# A minibinder against a CBM1 domain-containing protein from Laetiporus sulphureus

The surface covered by the binder combined helices and loops. One target helix offered threonine, valine and isoleucine side chains, with a tyrosine-bearing loop nearby and a glutamate and glycine along another edge. The target was a CBM1 domain-containing protein from Laetiporus sulphureus 93-53, possibly a single domain of it.

Target sequence: MTTFSTFVRTALVLVFVAQKAVAYRCYCVYPDGGSANTVSEICCVQTGGEWEGPTYCNVGADFGSFSRCCTDPSEGRENYHDSCYA

Starting sequence of the 73-residue minibinder: QYRHIVELISKSGDTKFKIDITSKGIKIKPKGKAPKSKKKNFAKDMKHLVKYNPKNPKKVIPYMERAFDIVFN

In silico complex, binder last:
């Protein structure tokens, strides 16, 4: 237990550092698959990303907030999607 | 059936949208000085939002107001 716990913690640090080097570019997607450029811009602004118009938001390593904005059911977007690439 | 008219005017007064939402569809009349592509993209997104909320299009009107403010103000 102790030996496994120490080894796992060391491995997590290395993986965490490598993952922080990845920056994702994301956009919101209509239910029919088309790019929702205005929604992407709004979600980029609202989540603190760097807007790289006309289509993409640079969200850094954590696209979770952006994805939740794209698909926010309270805004009528529950059937929308997001698309992210590195 | 139903009709909702949404009028959006930028703080400068330079950009205006009239959005007419009926059971027959949505009509959007953009006016003003903002870039043409930006007005076109906003209109496209508002049309899609209404299209994908046919049972209660009224619920998306507060979003239309907030989105307009972010994009044009």

All structures were computed, and so was every verdict on whether a mutation helped, hurt or left binding alone. Each trial mutated the baseline, meaning the best design up to that point.

## The two binder helices and the loop between them

Trial 1 made N53->Q in the binder's connecting loop, and predicted affinity decreased sharply. The asparagine had packed against target G76 and hydrogen-bonded to its backbone. Glutamine offers the same amide on a longer arm, so reach may have mattered, but the variant could not be placed reliably on the target.

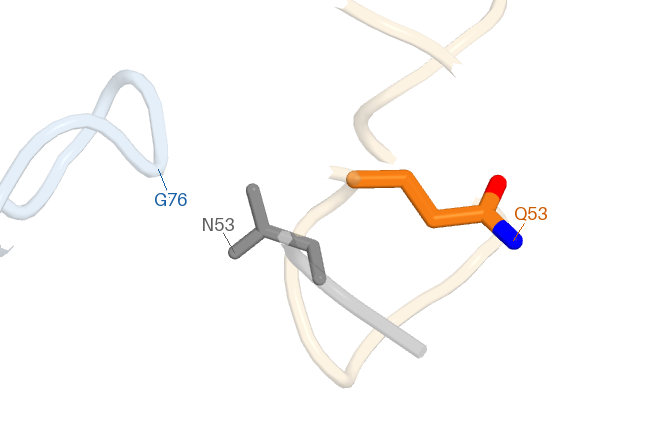
N53->Q beside target G76, with the old side chain in gray, the new one in orange and target residues in blue. In every panel, a dashed line is a polar contact in that particular model; a bond that most other predictions lack is treated as absent in the text.

Trial 2 paired N41->D in the binder's first helix with K59->R in its second, and predicted binding was improved. D41 kept its backbone hydrogen bond to target T38 and added packing and a hydrogen bond with target N37. Where lysine had only grazed target P73, arginine's longer side chain hydrogen-bonded to that residue's backbone. Binder L49 stopped packing against target G76. Either mutation could have supplied the gain, and both entered the baseline.

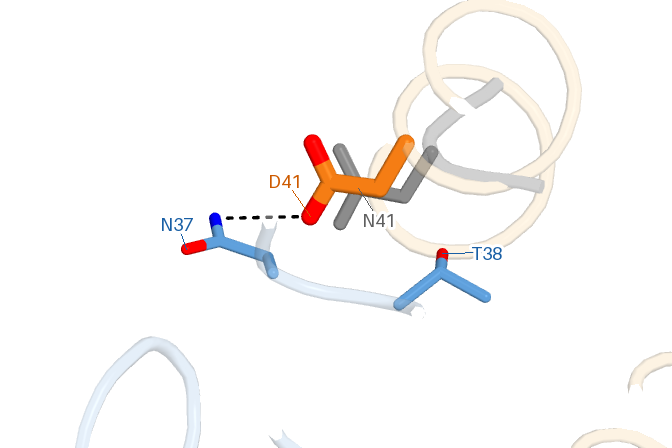
N41->D with target N37 and T38.

With D45->W in the first helix, trial 3 reduced predicted binding. The aspartate's side-chain hydrogen bond to target Y30 disappeared, while the tryptophan extended the packing from target T38 to V39 and I42. Binder V71 gained contact with target E41, but binder N53 and R59 lost their hydrogen bonds to the target backbone. The added bulk apparently did not repay those polar losses.

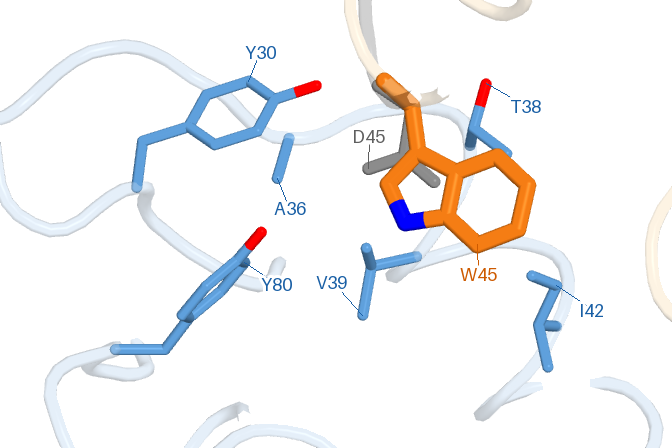
D45->W among target Y30, T38, V39 and I42.

Trial 4 combined F42->N and K44->R, both in the first helix, and the modelled interface deteriorated badly. Binder F42 had packed on target T38 and bonded to it through its own backbone, while K44 had rested against target Y30. No dependable complex emerged, leaving the blame undivided between the lost ring and the broader cationic group.

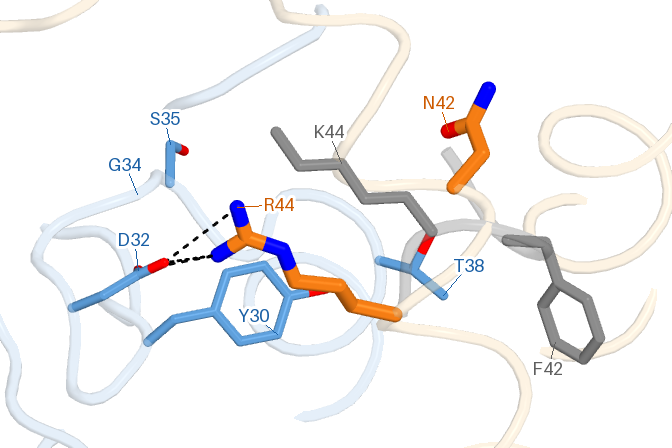
F42->N and K44->R near target Y30, S35 and T38.

In trial 5, Y52->M at the end of the first helix and N53->Y in the loop decreased predicted affinity steeply. Y52 had packed on target P31, whereas methionine merely brushed target G76, E78 and N79. Y53 preserved the asparagine's contacts with G76. Elsewhere, binder F42 lost its packing on target T38, and binder D45 and R59 lost hydrogen bonds to target Y30 and P73, suggesting a wider shift in the fit.

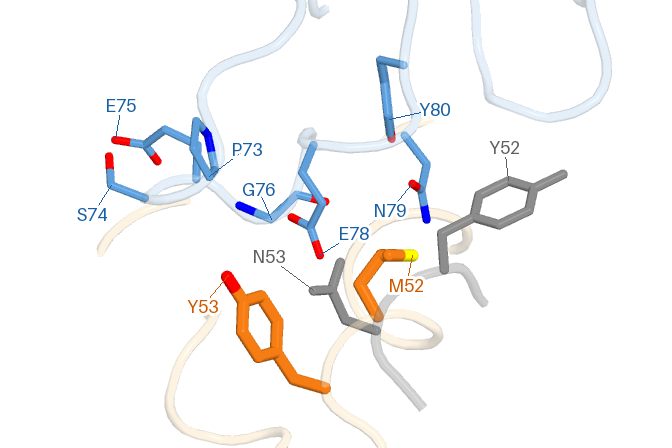
Y52->M and N53->Y near target G76, E78 and N79.

## The target helix and its flanks

Trial 6 introduced V71->I in the second helix, and predicted affinity increased. Valine had packed only on target I42, but isoleucine also reached target T38 and E41. Its extra carbon probably filled space along the target helix while keeping the same branched, nonpolar character. I71 was carried forward.

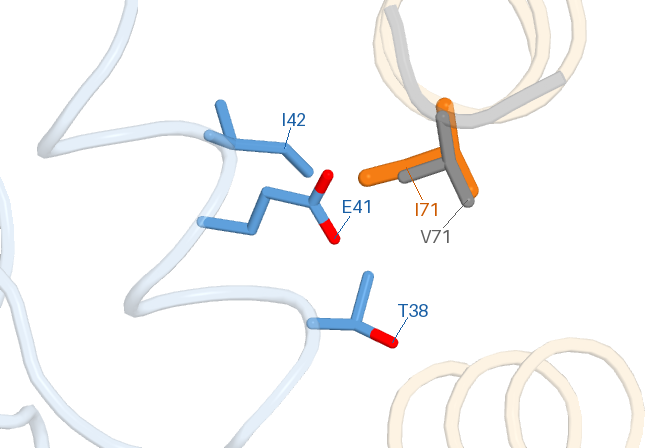
V71->I against target T38, E41 and I42.

F42->M in the first helix and R66->P in the second made up trial 7, which greatly reduced predicted binding. Binder F42 had a backbone hydrogen bond to target T38, and R66 a salt bridge to target E75. The variant's placement was uncertain. Proline removes that charge and tends to disrupt helices, although the methionine may also have contributed.

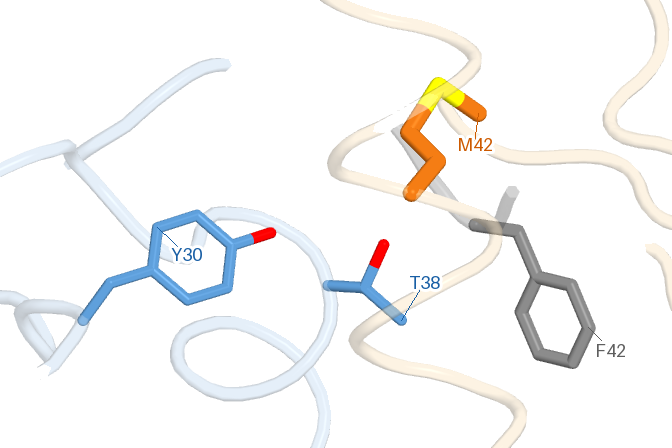
F42->M with target Y30 and T38.

The modelled interface deteriorated severely in trial 8, with L49->N in the first helix and Y63->Q in the second. L49 had lightly touched target E75, G76, R77 and Y80, and Y63 had packed on target I42. Both replacements put polar amides where larger nonpolar surfaces had been, a plausible reason why no convincing binding arrangement appeared.

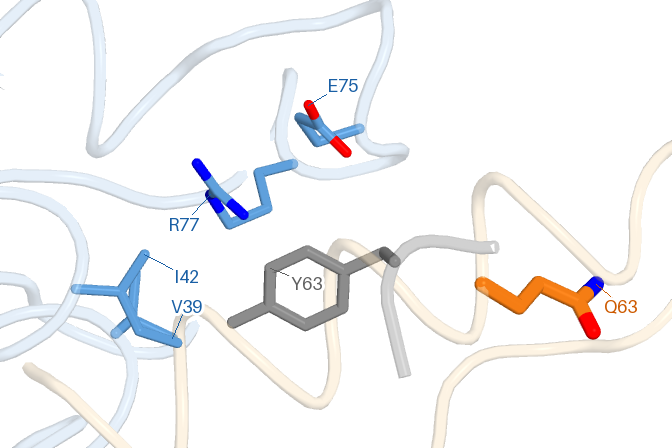
Y63->Q, overlaid on the earlier design's pose, near target V39, I42, E75 and R77.

Trial 9 tested H48->M in the first helix with I70->H in the second, and predicted affinity decreased heavily. H48 had packed on target Y30 and hydrogen-bonded to target D32, a bond that methionine is poorly equipped to make. I70 had lain against target I42, V45 and Q46, a largely nonpolar patch probably less suited to histidine. The new contacts could not be established.

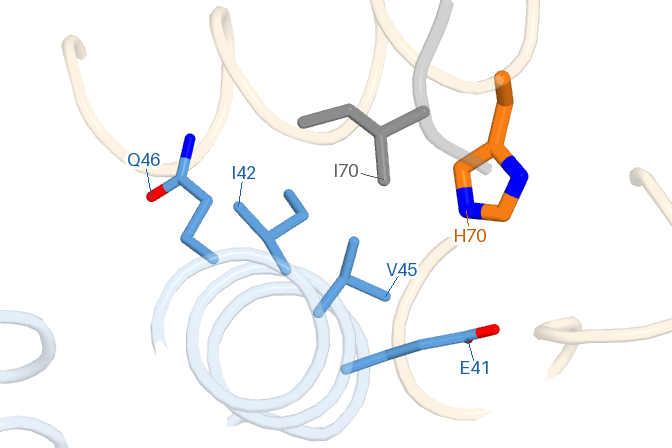
I70->H, overlaid on the earlier design's pose, near target I42, V45 and Q46.

After K38->R in the first helix, trial 10 left predicted binding essentially unchanged. Lysine and arginine each formed a salt bridge with target E41, so either positive side chain seemed to serve. The baseline kept lysine.

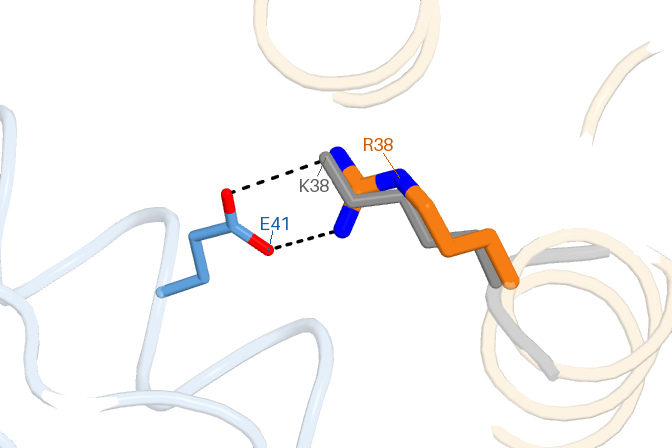
K38->R opposite target E41.

Trial 11 joined K44->M in the first helix to Y63->V in the second, and predicted binding was much reduced. The original residues had packed on target Y30 and I42, respectively. Methionine lacks lysine's charge and valine lacks tyrosine's reach, and either loss might explain why the model found no trustworthy fit.

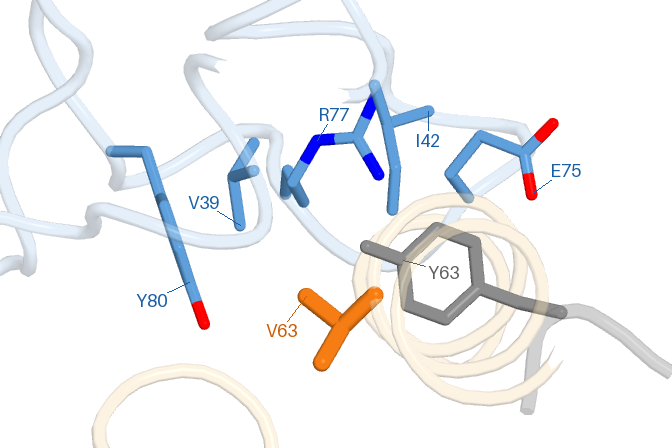
Y63->V, overlaid on the earlier design's pose, near target V39, I42 and E75.

In trial 12, I71->D in the second helix decreased predicted affinity drastically. Isoleucine's packing on target T38, E41 and I42 gave way to an unresolved complex. Aspartate would bring a negative charge close to E41 and offer little to I42. Together with the earlier valine, this suggested that the position rewarded nonpolar bulk.

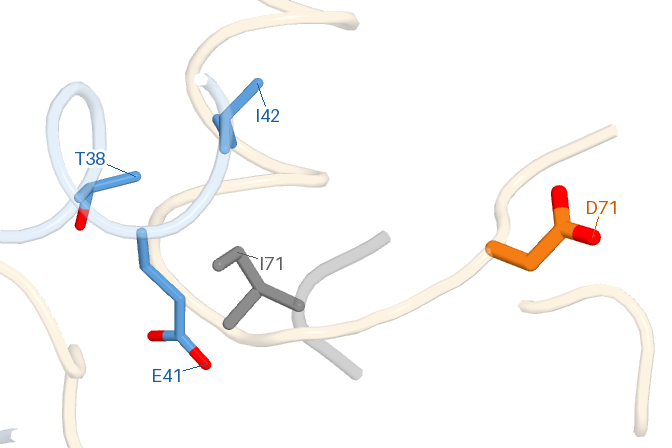
I71->D, overlaid on the earlier design's pose, beside target T38, E41 and I42.

## The first binder helix around target Y30 and T38

Trial 13 made F42->Q alone, and the modelled interface deteriorated greatly, with no reliable docking. In this baseline, binder F42's steady contact was a backbone hydrogen bond to target T38, which glutamine could also make, so the contacts did not explain the loss. The ring may have supported the binder's own structure, an inference consistent with the asparagine and methionine variants.

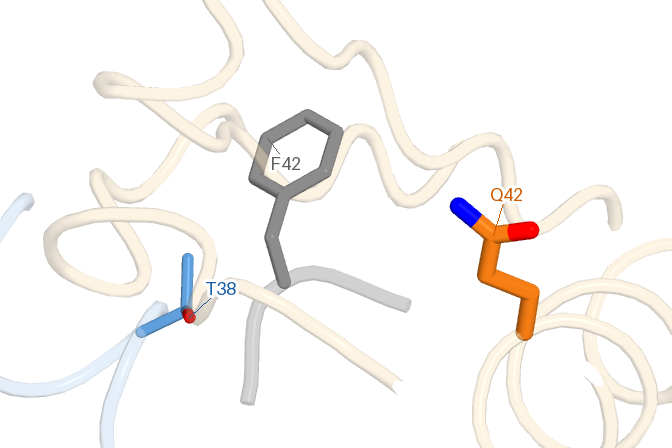
F42->Q, overlaid on the earlier design's pose, beside target T38.

Predicted binding was strongly reduced by K44->Y in trial 14. Lysine had packed on target Y30, but a second aromatic ring there produced no credible complex. Since arginine and methionine had also appeared in much weaker predictions, lysine's combination of a slender chain and a charged tip may have mattered, though only tyrosine was tested alone.

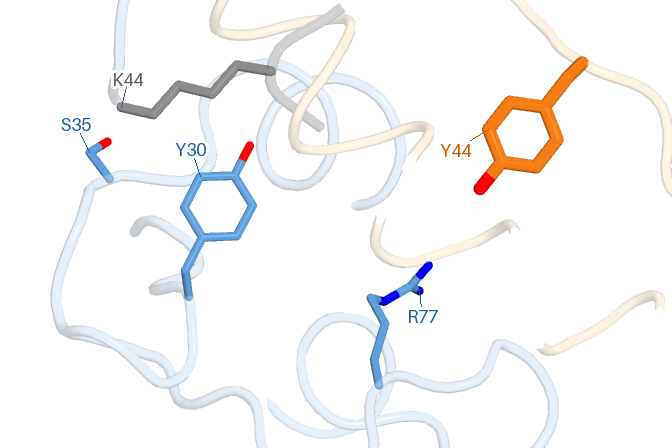
K44->Y, overlaid on the earlier design's pose, near target Y30, S35 and R77.

## The second binder helix and the edges of the interface

Trial 15 made A67->E in the second helix, and predicted affinity decreased by a wide margin. The small alanine had packed on target I42. Glutamate would probably crowd that spot and bury a charge against a hydrocarbon side chain, though the model gave no firm placement to confirm this.

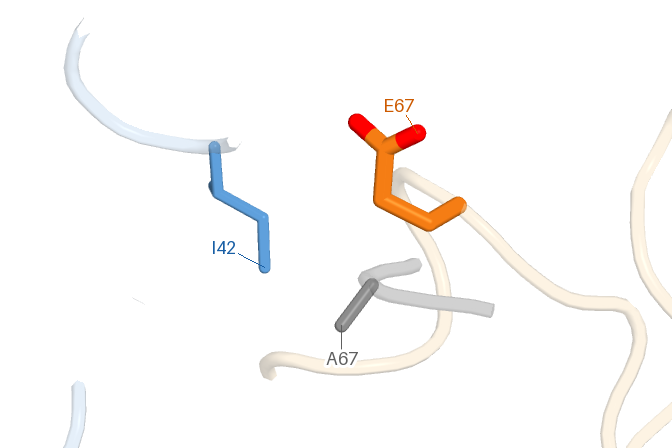
A67->E next to target I42.

D41->M in the first helix accompanied Y63->Q in trial 16, and the modelled interface deteriorated sharply. Binder D41 had packed on and hydrogen-bonded to target N37, while Y63 had covered target I42. How the variant would sit remained unclear. Every replacement of Y63 had now fared badly, but always alongside another mutation.

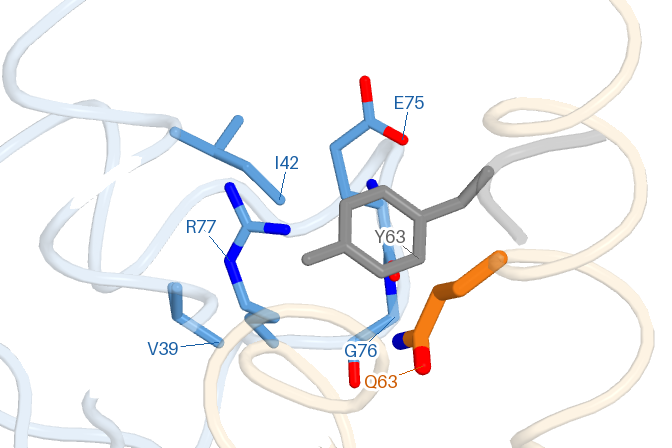
Y63->Q, overlaid on the earlier design's pose, near target I42, E75 and R77.

Trial 17 brought P57->I and V60->N into the second helix, and predicted affinity increased greatly. Neither new residue touched the target steadily; before, P57 had not either, and V60 had only skimmed target E75. The gains appeared elsewhere. Binder K44 hydrogen-bonded to the backbone of target S35, and binder Y52 bonded to the backbone of target D32 and packed on target Y80. Binder D45 gave up its backbone hydrogen bond to target Y30. The pair may have adjusted how the binder's helices sat, but their effects were not separated. Both joined the baseline.

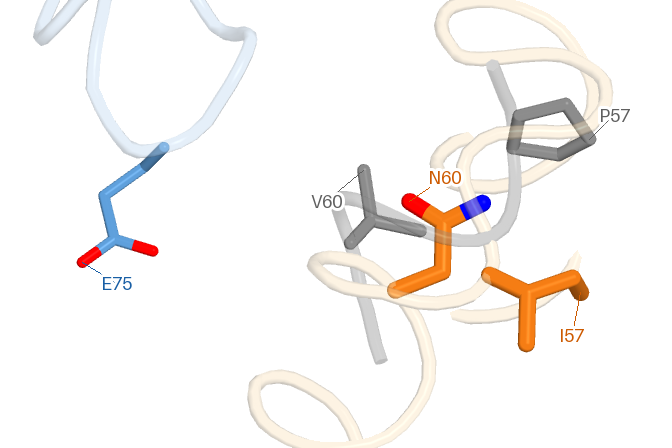
P57->I and V60->N, with target E75.

In trial 18, D41->H and H48->Q in the first helix reduced predicted binding severely. Binder D41 had engaged target N37 and T38, and H48 had packed on target Y30 and bonded to target D32. Both replacements can form hydrogen bonds, so altered shape or charge may have been responsible, but the complex was too uncertain to say.

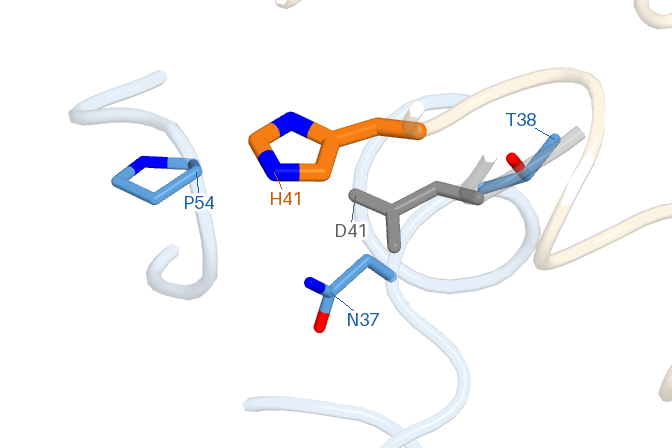
D41->H near target N37, T38 and P54.

## The interface as a whole

The best design came from trial 17 and carried N41->D, P57->I, K59->R, V60->N and V71->I. Its modelled interface was confident, and its predicted binding was greatly improved over the start.

Final sequence: QYRHIVELISKSGDTKFKIDITSKGIKIKPKGKAPKSKKKDFAKDMKHLVKYNPKNIKRNIPYMERAFDIIFN

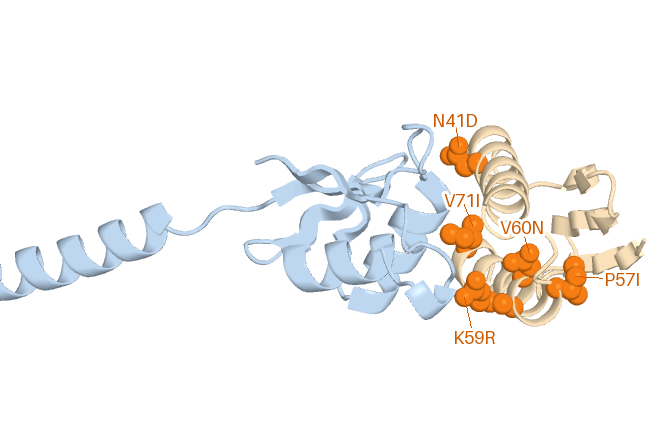
The final complex, with the target in pale blue, the binder in pale orange and side chains differing from the start as orange spheres.

The predictions favored nonpolar cover around target I42, supplied by binder Y63, I70 and I71, with isoleucine preferred to valine at 71 and a small alanine retained at 67. Around target Y30, they favored binder K44 and H48 for packing, a compact hydrogen-bonding aspartate at 45, and Y52 reaching target P31, D32 and Y80. At the edges, the preferred design used binder D41 against target N37, a short N53 amide at target G76, and R59 along the backbone of target P73 and S74. Positive side chains at binder 38 and 66 met target E41 and E75, with lysine or arginine acceptable at 38.

Away from direct side-chain contact, the predictions favored keeping binder F42 and taking I57 and N60 as a pair. The clearest changes to avoid, each tested alone, were acidic residues at binder 67 or 71, tryptophan at 45, tyrosine at 44, and glutamine at 42 or 53.